An aspartate on a strand of the target stands out at this site, with the starting antibody's CDR-H2 loop hydrogen bonding to both its backbone and its side chain. The target is a C2 domain-containing protein from Adineta steineri, possibly just one domain of it, and the binder is an antibody Fv. All structures and binding outcomes here come from computation, not experiment.

Target: MPTGTLEVIIAEGRRLKDKDTVGQSDPYVEIYLHHKYKQRTTTIQNTNDPVWNERFTFNLHPKDDTIHFDVYDSDVGGKDAIGNGKVKLKHVFDDGKFDDWVKLPAHLGLSNHGDIHVIMTFTPS

Starting design: VH: QVQLQESGPGLVKPSETLSLTCTVSGFSISGLGLHWVRQAPGKGLEWLGVIWGSGSTSYNTPFTSRLTISVDTSKNQFSLKLSSVTAADTAVYYCARMINMPFAHWGQGTLVTVSS VL: EIVLTQSPDFQSVTPKEKVTITCRASQSVGRLLHWYQQKPDQSPKLLIKHASTLESGIPSRFSGSGSGTDFTLTINSLEAEDAATYYCQQSMIEPYTFGQGTKLEIK

Modelled complex:
């Protein structure tokens, strides 16, 4: 796998809730290559269609092959999973850019919990 | 097993719209950047533009007012429309895919002639 | 836009000779400079990626070098099948651009 810098923009989400859940979420996204070193968006209160447009930078190492996006609904005393998505970095390396909606299967369920618009740019070192 | 194949009319009248389709086999086009490149007879290569899975596009500057690239993931196809064509748009049109940044996969190309 | 200028535009060469083609970028493209071969009525074929990495299946007589703005494609012992047009291409900044091409013919 090539090395370099990965810029990640978490642009927006849509339909971010379990279809069996009533009301609006307070969503945020955790972004990581490895679970020990996560970055996160701000929380957008009271919406299932948040707009973040927040940028994050990661240094890529040869073993990195997948980037993860875990979406949570923030609440008092904890966090509830909305869903998780992932993108193989090969797709970003091929074009130097990725610009798509990432599907969010339920964290432990089978329901689709919406998607997030992710833009990534790879700069080789 | 990856194949890209252009299709469409080989002859287009001036002022009309050139319309081409690239059919992809061997992989899903979902999430990919899908590119068009052309080459006028006896001339060099010219990048036209790209579409990404979000529907976002980037077009080479001379084409921004005339070019539309679209994608149909259910058919594993993407398309090019170039409006208001002239003889200067006569070219072989290629669809292409980048792998590790260069265009590693090309279709066979299709000649489009703009003639009255 | 990044302009890529190749030299020479045309060269008539004898088999077994060494051929050198240059590509100069109007601004730095790092190592994101690639070389293609195109024979008549064929699609371009990737030869060299990232300035110097040989694509799988390409003969070792082809090599590439350079970074930044100045790049070279070398054919170390020309064979008759190498008669073709060669293009450099940058993928650093949209719009992606190609050099004007270098046509090689066999004497």
């Amino acid at each position: 796998m090539p090395t370099g810098t990965l810029e990640v923009i978490i642009a927006e989400g849509r339909r971010l809730k379990d279809k069996d859940t009533v009301g609006q979420s307070d969503p945020y996204v955790e972004i990581y290559l490895h679970h020990k070193y996560k970055q996160r968006t701000t929380t957008i209160q009271n919406t299932n269609d948040p707009v973040w447009n927040e940028r994050f930078t990661f240094n890529l190492h040869p073993k990195d092959d997948t980037i993860h996006f875990d979406v949570y609904d923030s609440d008092v005393g904890g966090k509830d999973a909305i869903g998780n998505g992932k993108v193989k970095l090969k797709h970003v390396f091929d074009d130097g850019k990725f610009d798509d909606w990432v599907k969010l299967p339920a964290h432990l369920g089978l329901s689709n919990h919406g998607d997030i618009h992710v833009i990534m740019t790879f700069t080789p070192s | 097993q990856v194949q890209l194949q252009e299709s469409g009319p080989g002859l287009v009248k001036p002022s009309e719209t050139l319309s081409l389709t690239c059919t992809v086999s061997g992989f899903s086009i979902s999430g990919l950047g899908l590119h068009w490149v052309r080459q006028a007879p006896g001339k060099g290569l010219e990048w036209l533009g790209v579409i990404w899975g979000s529907g976002s596009t980037s077009y080479n500057t001379p084409f921004t007012s005339r070019l539309t690239i679209s994608v149909d993931t259910s058919k594993n196809q993407f398309s090019l429309k170039l409006s208001s064509v002239t003889a200067a748009d006569t070219a072989v049109y290629y669809c292409a895919r980048m792998i590790n940044m260069p265009f590693a996969h090309w279709g066979q190309g299709t000649l489009v002639t703009v003639s009255s | 836009e990044i302009v890529l200028t190749q030299s020479p535009d045309f060269q008539s060469v004898t088999p077994k000779e060494k051929v050198t083609i240059t590509c100069r970028a109007s601004q730095s493209v790092g190592r994101l400079l690639h070389w293609y071969q195109q024979k008549p009525d064929q699609s371009p074929k990737l030869l060299i990626k990232h300035a110097s990495t040989l694509e799988s299946g390409i003969p070792s007589r082809f090599s590439g070098s350079g970074s930044g703005t100045d790049f070279t494609l070398t054919i170390n012992s020309l064979e008759a099948e190498d008669a073709a047009t060669y293009y450099c291409q940058q993928s650093m900044i949209e719009p992606y651009t190609f050099g004007q091409g270098t046509k090689l013919e066999i004497k």

Numbering is sequential along each chain. Binder residues are marked heavy or light, and unmarked residues belong to the target. Each trial edits the incumbent, the best design so far, and its edits carry forward only if predicted affinity is higher.

## Trial 1: heavy M98N and N100D

In CDR-H3, heavy Met98 rests against Asp95, and the backbone of heavy Asn100 hydrogen bonds to Asp94. With M98N and N100D, predicted affinity is far lower. No reliable pose emerges, possibly because a new carboxylate faces the aspartates, though lost methionine packing could also matter.

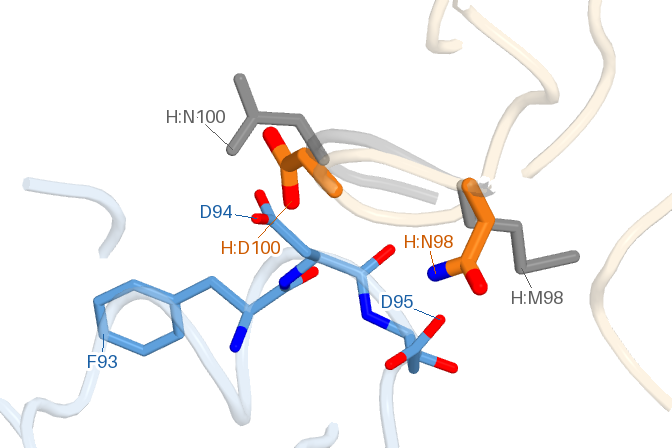
Heavy M98N and N100D are overlaid on the earlier pose near Phe93, Asp94 and Asp95, with old side chains gray, new ones orange and target residues blue. The close-ups each come from a single predicted structure, whose polar contacts are dashed; some don't hold up in repeat predictions, and the text doesn't count them.

## Trial 2: heavy G33L

Heavy Gly33 in CDR-H1 bonds to Asp95 through its backbone. G33L is predicted to diminish binding sharply. The complex has no dependable arrangement, suggesting that leucine lacks room here.

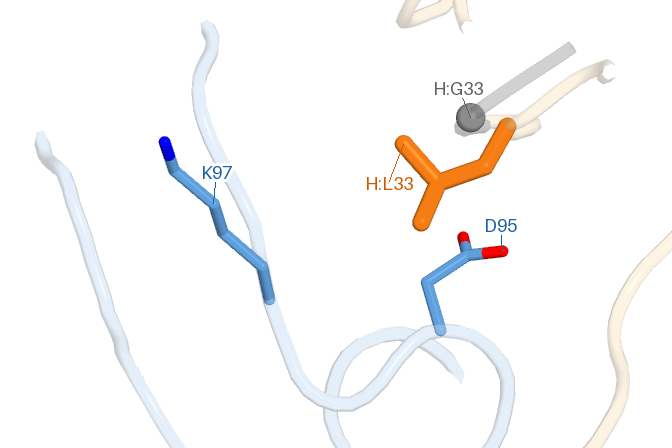
Heavy G33L is overlaid on the earlier pose beside Asp95 and Lys97.

## Trial 3: heavy G53T

G53T replaces heavy Gly53 of CDR-H2, which pairs backbone to backbone with Asp99. Predicted affinity is much lower. The pose becomes uncertain, perhaps because a branched side chain disfavors the loop shape needed for that pairing.

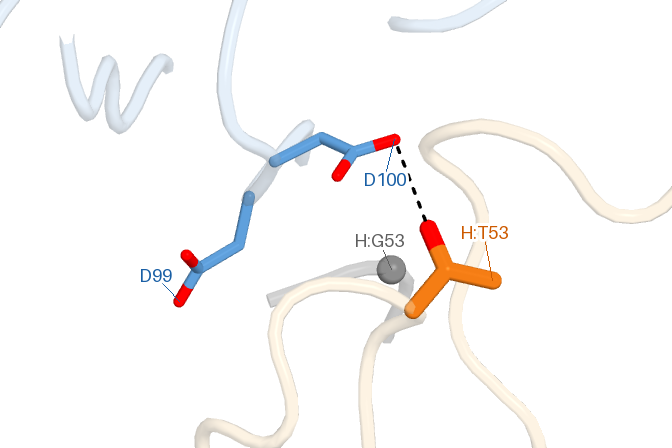
Heavy G53T is shown with Asp99 and Asp100.

## Trial 4: heavy G33Y and S56Y

Tyrosines replace heavy Gly33, bonded to Asp95, and heavy Ser56, which hydrogen bonds to Asp99 from CDR-H2. The pair is predicted to diminish binding greatly. No clear pose results, and either ring could be crowding a close polar contact.

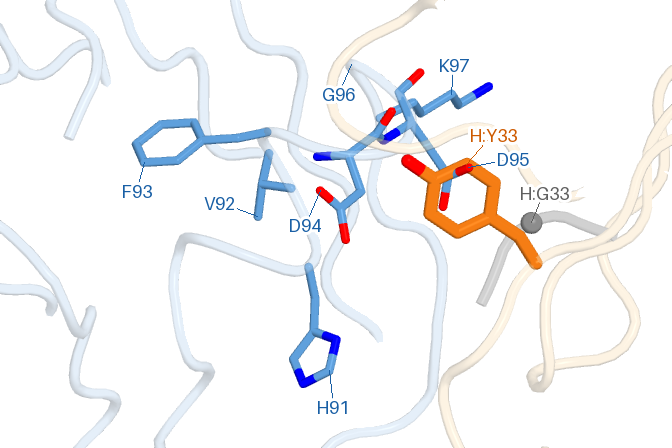
Heavy G33Y is overlaid on the earlier pose against His91 through Lys97.

## Trial 5: heavy N100M

Heavy Asn100 holds Asp94 through backbone alone. With N100M, predicted affinity is higher, and the variant becomes the incumbent. Methionine keeps the backbone bonds and also lies against Pro2 and Phe93, so added nonpolar contact is the likely benefit.

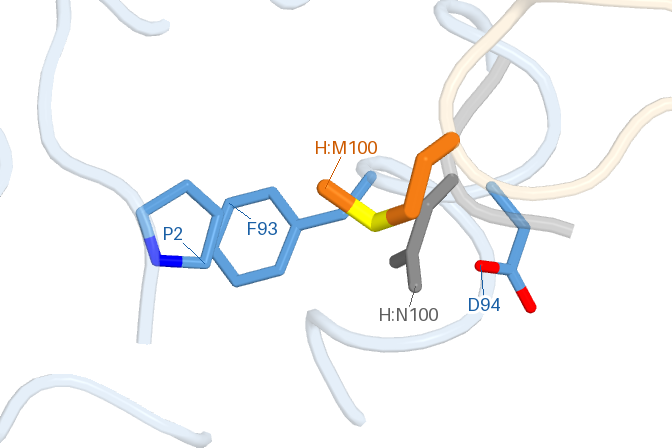
Heavy N100M is shown with Pro2, Phe93 and Asp94.

## Trial 6: heavy W52Y and I99T

Heavy Trp52 in CDR-H2 covers Asp95, Lys97 and Asp99, while heavy Ile99 in CDR-H3 leans on Asp94. W52Y with I99T is predicted to diminish binding. Tyrosine retains only Lys97 and Asp99, and threonine merely grazes Asp94 and Asp95. Thinner packing at either position could be responsible.

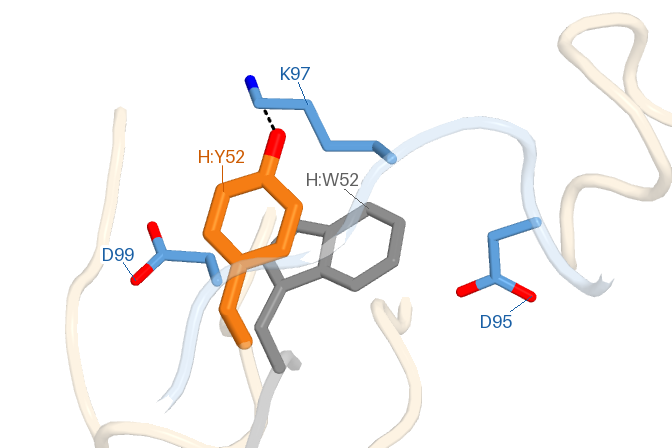
Heavy W52Y appears with Asp95, Lys97 and Asp99.

## Trial 7: heavy I99T and M100T

Threonines replace heavy Ile99, against Asp94, and heavy Met100, which contacts Pro2, Phe93 and Asp94. Predicted affinity is lower. A backbone bond to Asp94 survives and heavy Ser30 gains a bond to Asp100, but the shorter side chains give up their packing, the probable cost.

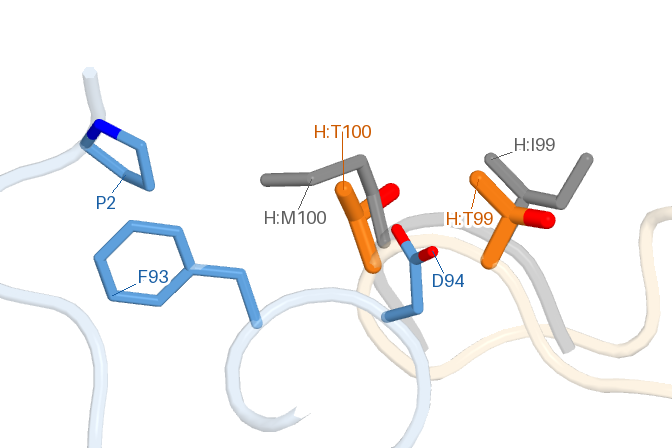
Heavy I99T and M100T are shown with Pro2, Phe93 and Asp94.

## Trial 8: heavy L32R and light R31S

Heavy Leu32 in CDR-H1 only brushes His91 and Asp95, and light Arg31 in CDR-L1 has no lasting target contact. Heavy L32R with light R31S is predicted to boost binding greatly, and both join the incumbent.

Heavy Arg32 lies against His91 and forms salt bridges with Asp94 and Asp95, while light Ser31 makes no steady contact. Heavy Arg97 loses its bridge to Asp94, and heavy Ser54 loses a bond to the Asp99 backbone. Matching the acidic pair with arginine probably drives the gain, although neither edit is tested alone.

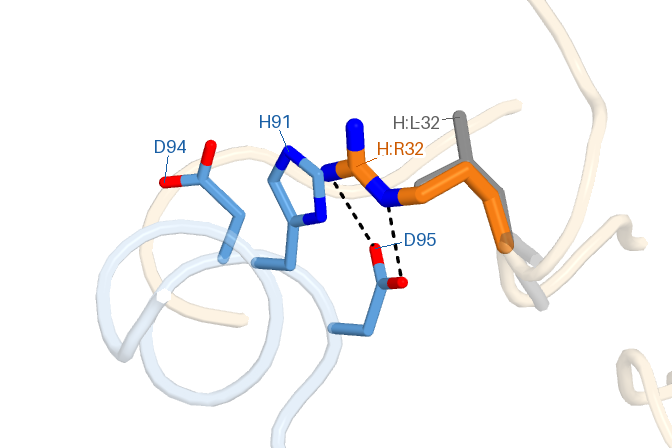
Heavy L32R is shown with His91, Asp94 and Asp95.

## Trial 9: heavy S54G

Heavy Ser54 in CDR-H2 bonds to Asp99 through backbone and hydroxyl, and also touches His117. After S54G, predicted affinity is far lower. The pose shifts: glycine bonds to Asp100, heavy Gly53 releases Asp99, and heavy Arg32 leaves His91 and Asp95 and nears the like-charged Lys90. The serine seems to keep the interface in register.

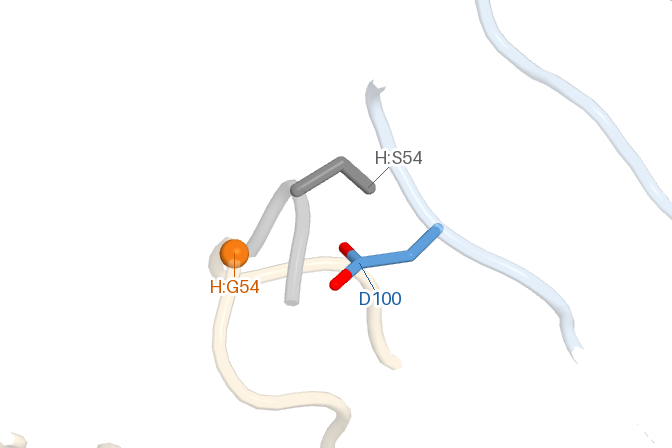
Heavy S54G appears beside Asp100, with the old binder overlaid on the new pose.

## Trial 10: heavy W52N and M101H

Heavy Trp52 spans Asp95, Lys97 and Asp99, while heavy Met101 in CDR-H3 pairs with the Asp94 backbone and touches Gly96 and Pro124. W52N with M101H is predicted to diminish binding severely. Both replacements find hydrogen bonds to target backbone, but heavy Arg32 loses His91 and Asp95, and heavy Met100 loses Pro2. The new polar contacts apparently cannot offset those losses and the missing tryptophan ring.

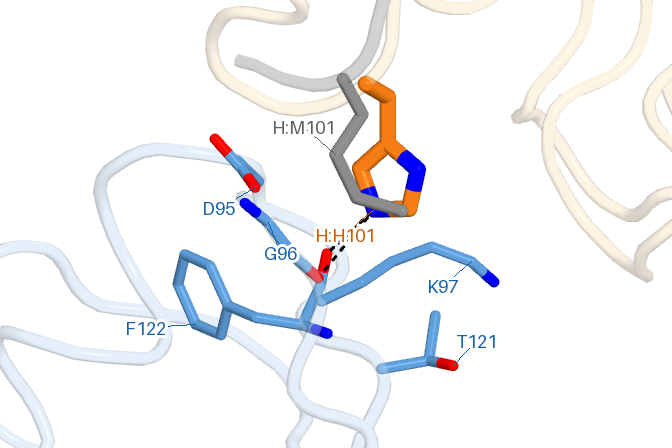
Heavy M101H appears with Asp95, Gly96, Lys97 and Phe122, with the old binder overlaid on the new pose.

## Trial 11: heavy G33N and M98Y

G33N and M98Y enlarge heavy Gly33 and heavy Met98, which both contact Asp95. Predicted affinity is much lower. No trustworthy pose forms, consistent with crowding around that aspartate by either edit.

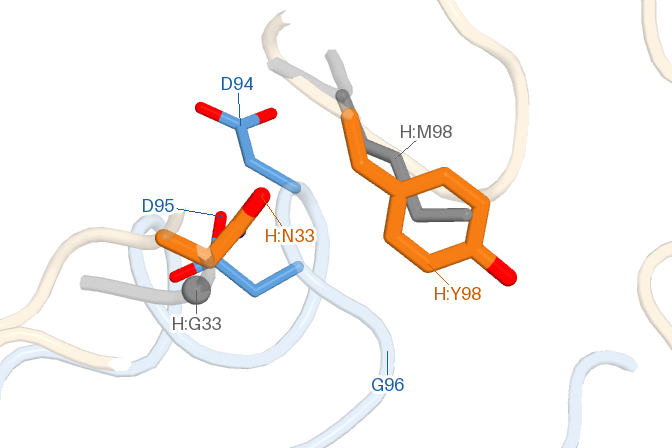
Heavy G33N and M98Y are overlaid on the earlier pose near Asp94, Asp95 and Gly96.

## Trial 12: heavy W52Y and P102A

Heavy Trp52 sits over Asp95, Lys97 and Asp99, while heavy Pro102 in CDR-H3 has no steady target contact. W52Y with P102A is predicted to boost binding, and both carry forward.

Tyrosine contacts Lys97 and Asp99, and alanine stays off the target. Heavy Ser56 gains a bond to Asp99 and heavy Ile99 settles against Asp94, while heavy Met98 leaves Asp95 and heavy Met100 loses its pairing with the Asp94 backbone. These exchanges do not clearly explain the gain. Since W52Y also features in the trial 6 loss, its partner edit or the changed background probably matters.

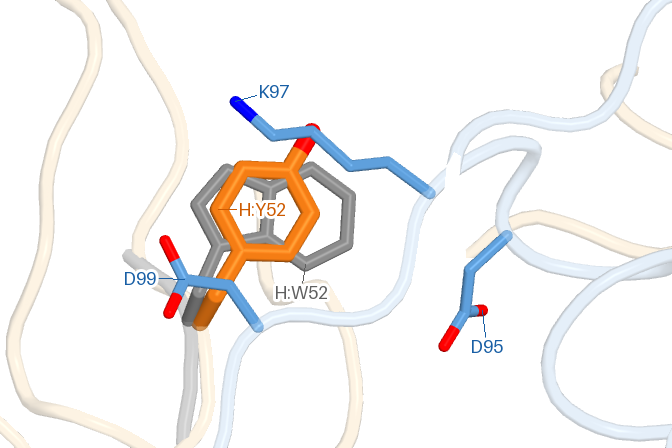
Heavy W52Y is shown with Asp95, Lys97 and Asp99.

## Trial 13: heavy G33H and G53K

Heavy Gly33 and heavy Gly53 make backbone bonds to Asp95 and Asp99, respectively. With G33H and G53K, predicted affinity is far lower. Histidine bonds to Asp95 and lysine bridges to Asp100, but the backbone pairing at heavy position 53 disappears, and heavy Arg32 loses His91 and Asp95. The added side chains seem to displace better contacts than they make.

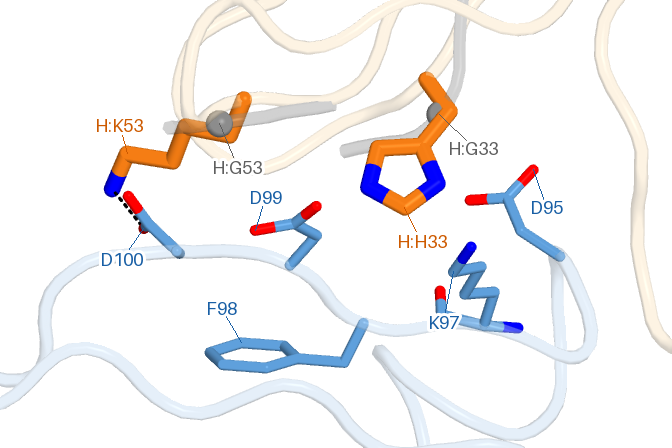
Heavy G33H and G53K appear with Asp95, Lys97, Phe98, Asp99 and Asp100.

## Trial 14: heavy Y52R and light H50F

Heavy Tyr52 rests on Lys97 and Asp99, while light His50 in CDR-L2 has no persistent contact. Heavy Y52R with light H50F is predicted to diminish binding sharply. The pose is unresolved. Arginine may be repelled by Lys97, though the light edit could contribute.

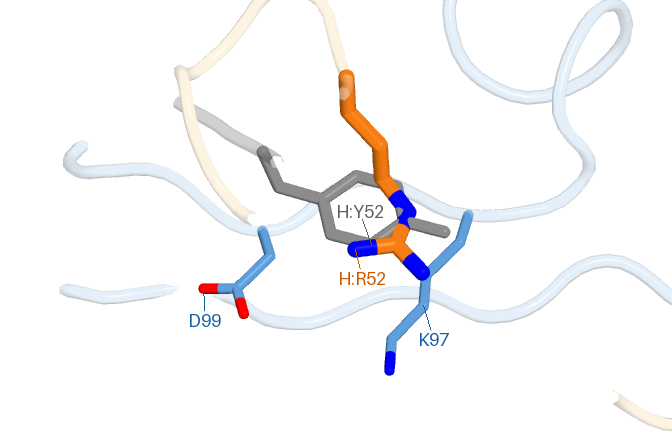
Heavy Y52R is shown with Lys97 and Asp99.

## Trial 15: heavy Y52H and S56D

Heavy Tyr52 covers Lys97 and Asp99, and heavy Ser56 bonds to Asp99. Y52H and S56D leave predicted affinity much lower. Histidine touches only Asp99, the new aspartate presses against that same acid, and heavy Arg32 loses Asp95. Charge repulsion and a smaller ring are both plausible causes.

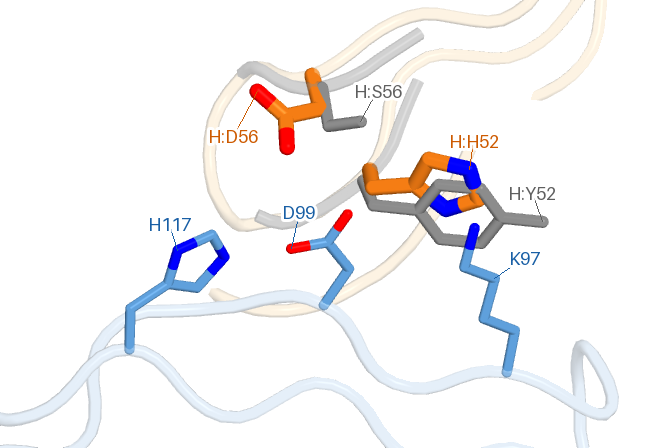
Heavy Y52H and S56D appear with Lys97, Asp99 and His117.

## Trial 16: heavy R32K and G53R

Heavy Arg32 touches His91 and bridges Asp94 and Asp95, while heavy Gly53 pairs with Asp99. R32K with G53R is predicted to diminish binding greatly. Lysine keeps His91 and Asp94 but misses Asp95 and approaches Lys90. Heavy Arg53 only skims Asp99 and Asp100, and heavy Ser54 loses its backbone pairing with Asp99. New bonds from heavy Ser30 and heavy Gly31 apparently cannot compensate.

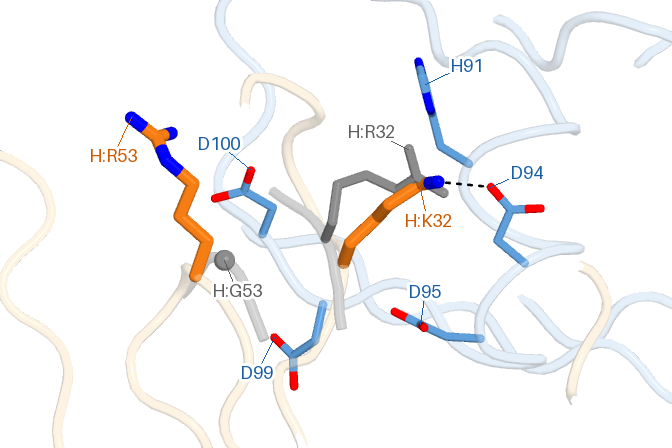
Heavy R32K and G53R appear with His91, Asp94, Asp95, Asp99 and Asp100.

## The resulting design

The overall best comes from trial 12 and carries heavy L32R, W52Y, N100M and P102A with light R31S. Its modelled interface is confident, and its predicted affinity is far higher than the starting design's.

Final design: VH: QVQLQESGPGLVKPSETLSLTCTVSGFSISGRGLHWVRQAPGKGLEWLGVIYGSGSTSYNTPFTSRLTISVDTSKNQFSLKLSSVTAADTAVYYCARMIMMAFAHWGQGTLVTVSS VL: EIVLTQSPDFQSVTPKEKVTITCRASQSVGSLLHWYQQKPDQSPKLLIKHASTLESGIPSRFSGSGSGTDFTLTINSLEAEDAATYYCQQSMIEPYTFGQGTKLEIK

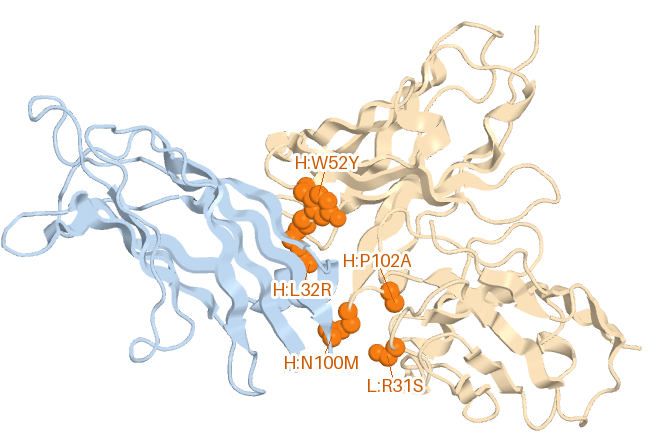
The final complex shows the target in pale blue and the binder in pale orange, with side chains that differ from the start as orange spheres.

## What the target wants

The predictions favor a heavy chain that grips Asp94 and Asp95 on the target's helix and Asp99 on its strand. At the helix, they favor arginine at heavy 32 to bridge both acids, and nonpolar side chains at heavy 99 to 101 to cover Asp94, Pro2 and Gly96. At the strand, they favor tyrosine or tryptophan at heavy 52 over Lys97 and Asp99, with serines at heavy 54 and 56 donating hydrogen bonds. Light Leu32 adds contact with Pro124.

Heavy 33 and 53 bond through their backbones and are best left as glycine, since every variant with a side chain there has far lower predicted affinity. The predictions also argue against removing the heavy Ser54 side chain and, on the weaker evidence of paired edits, against acids at heavy 56 or 100 and short polar replacements for the nonpolar residues of CDR-H3.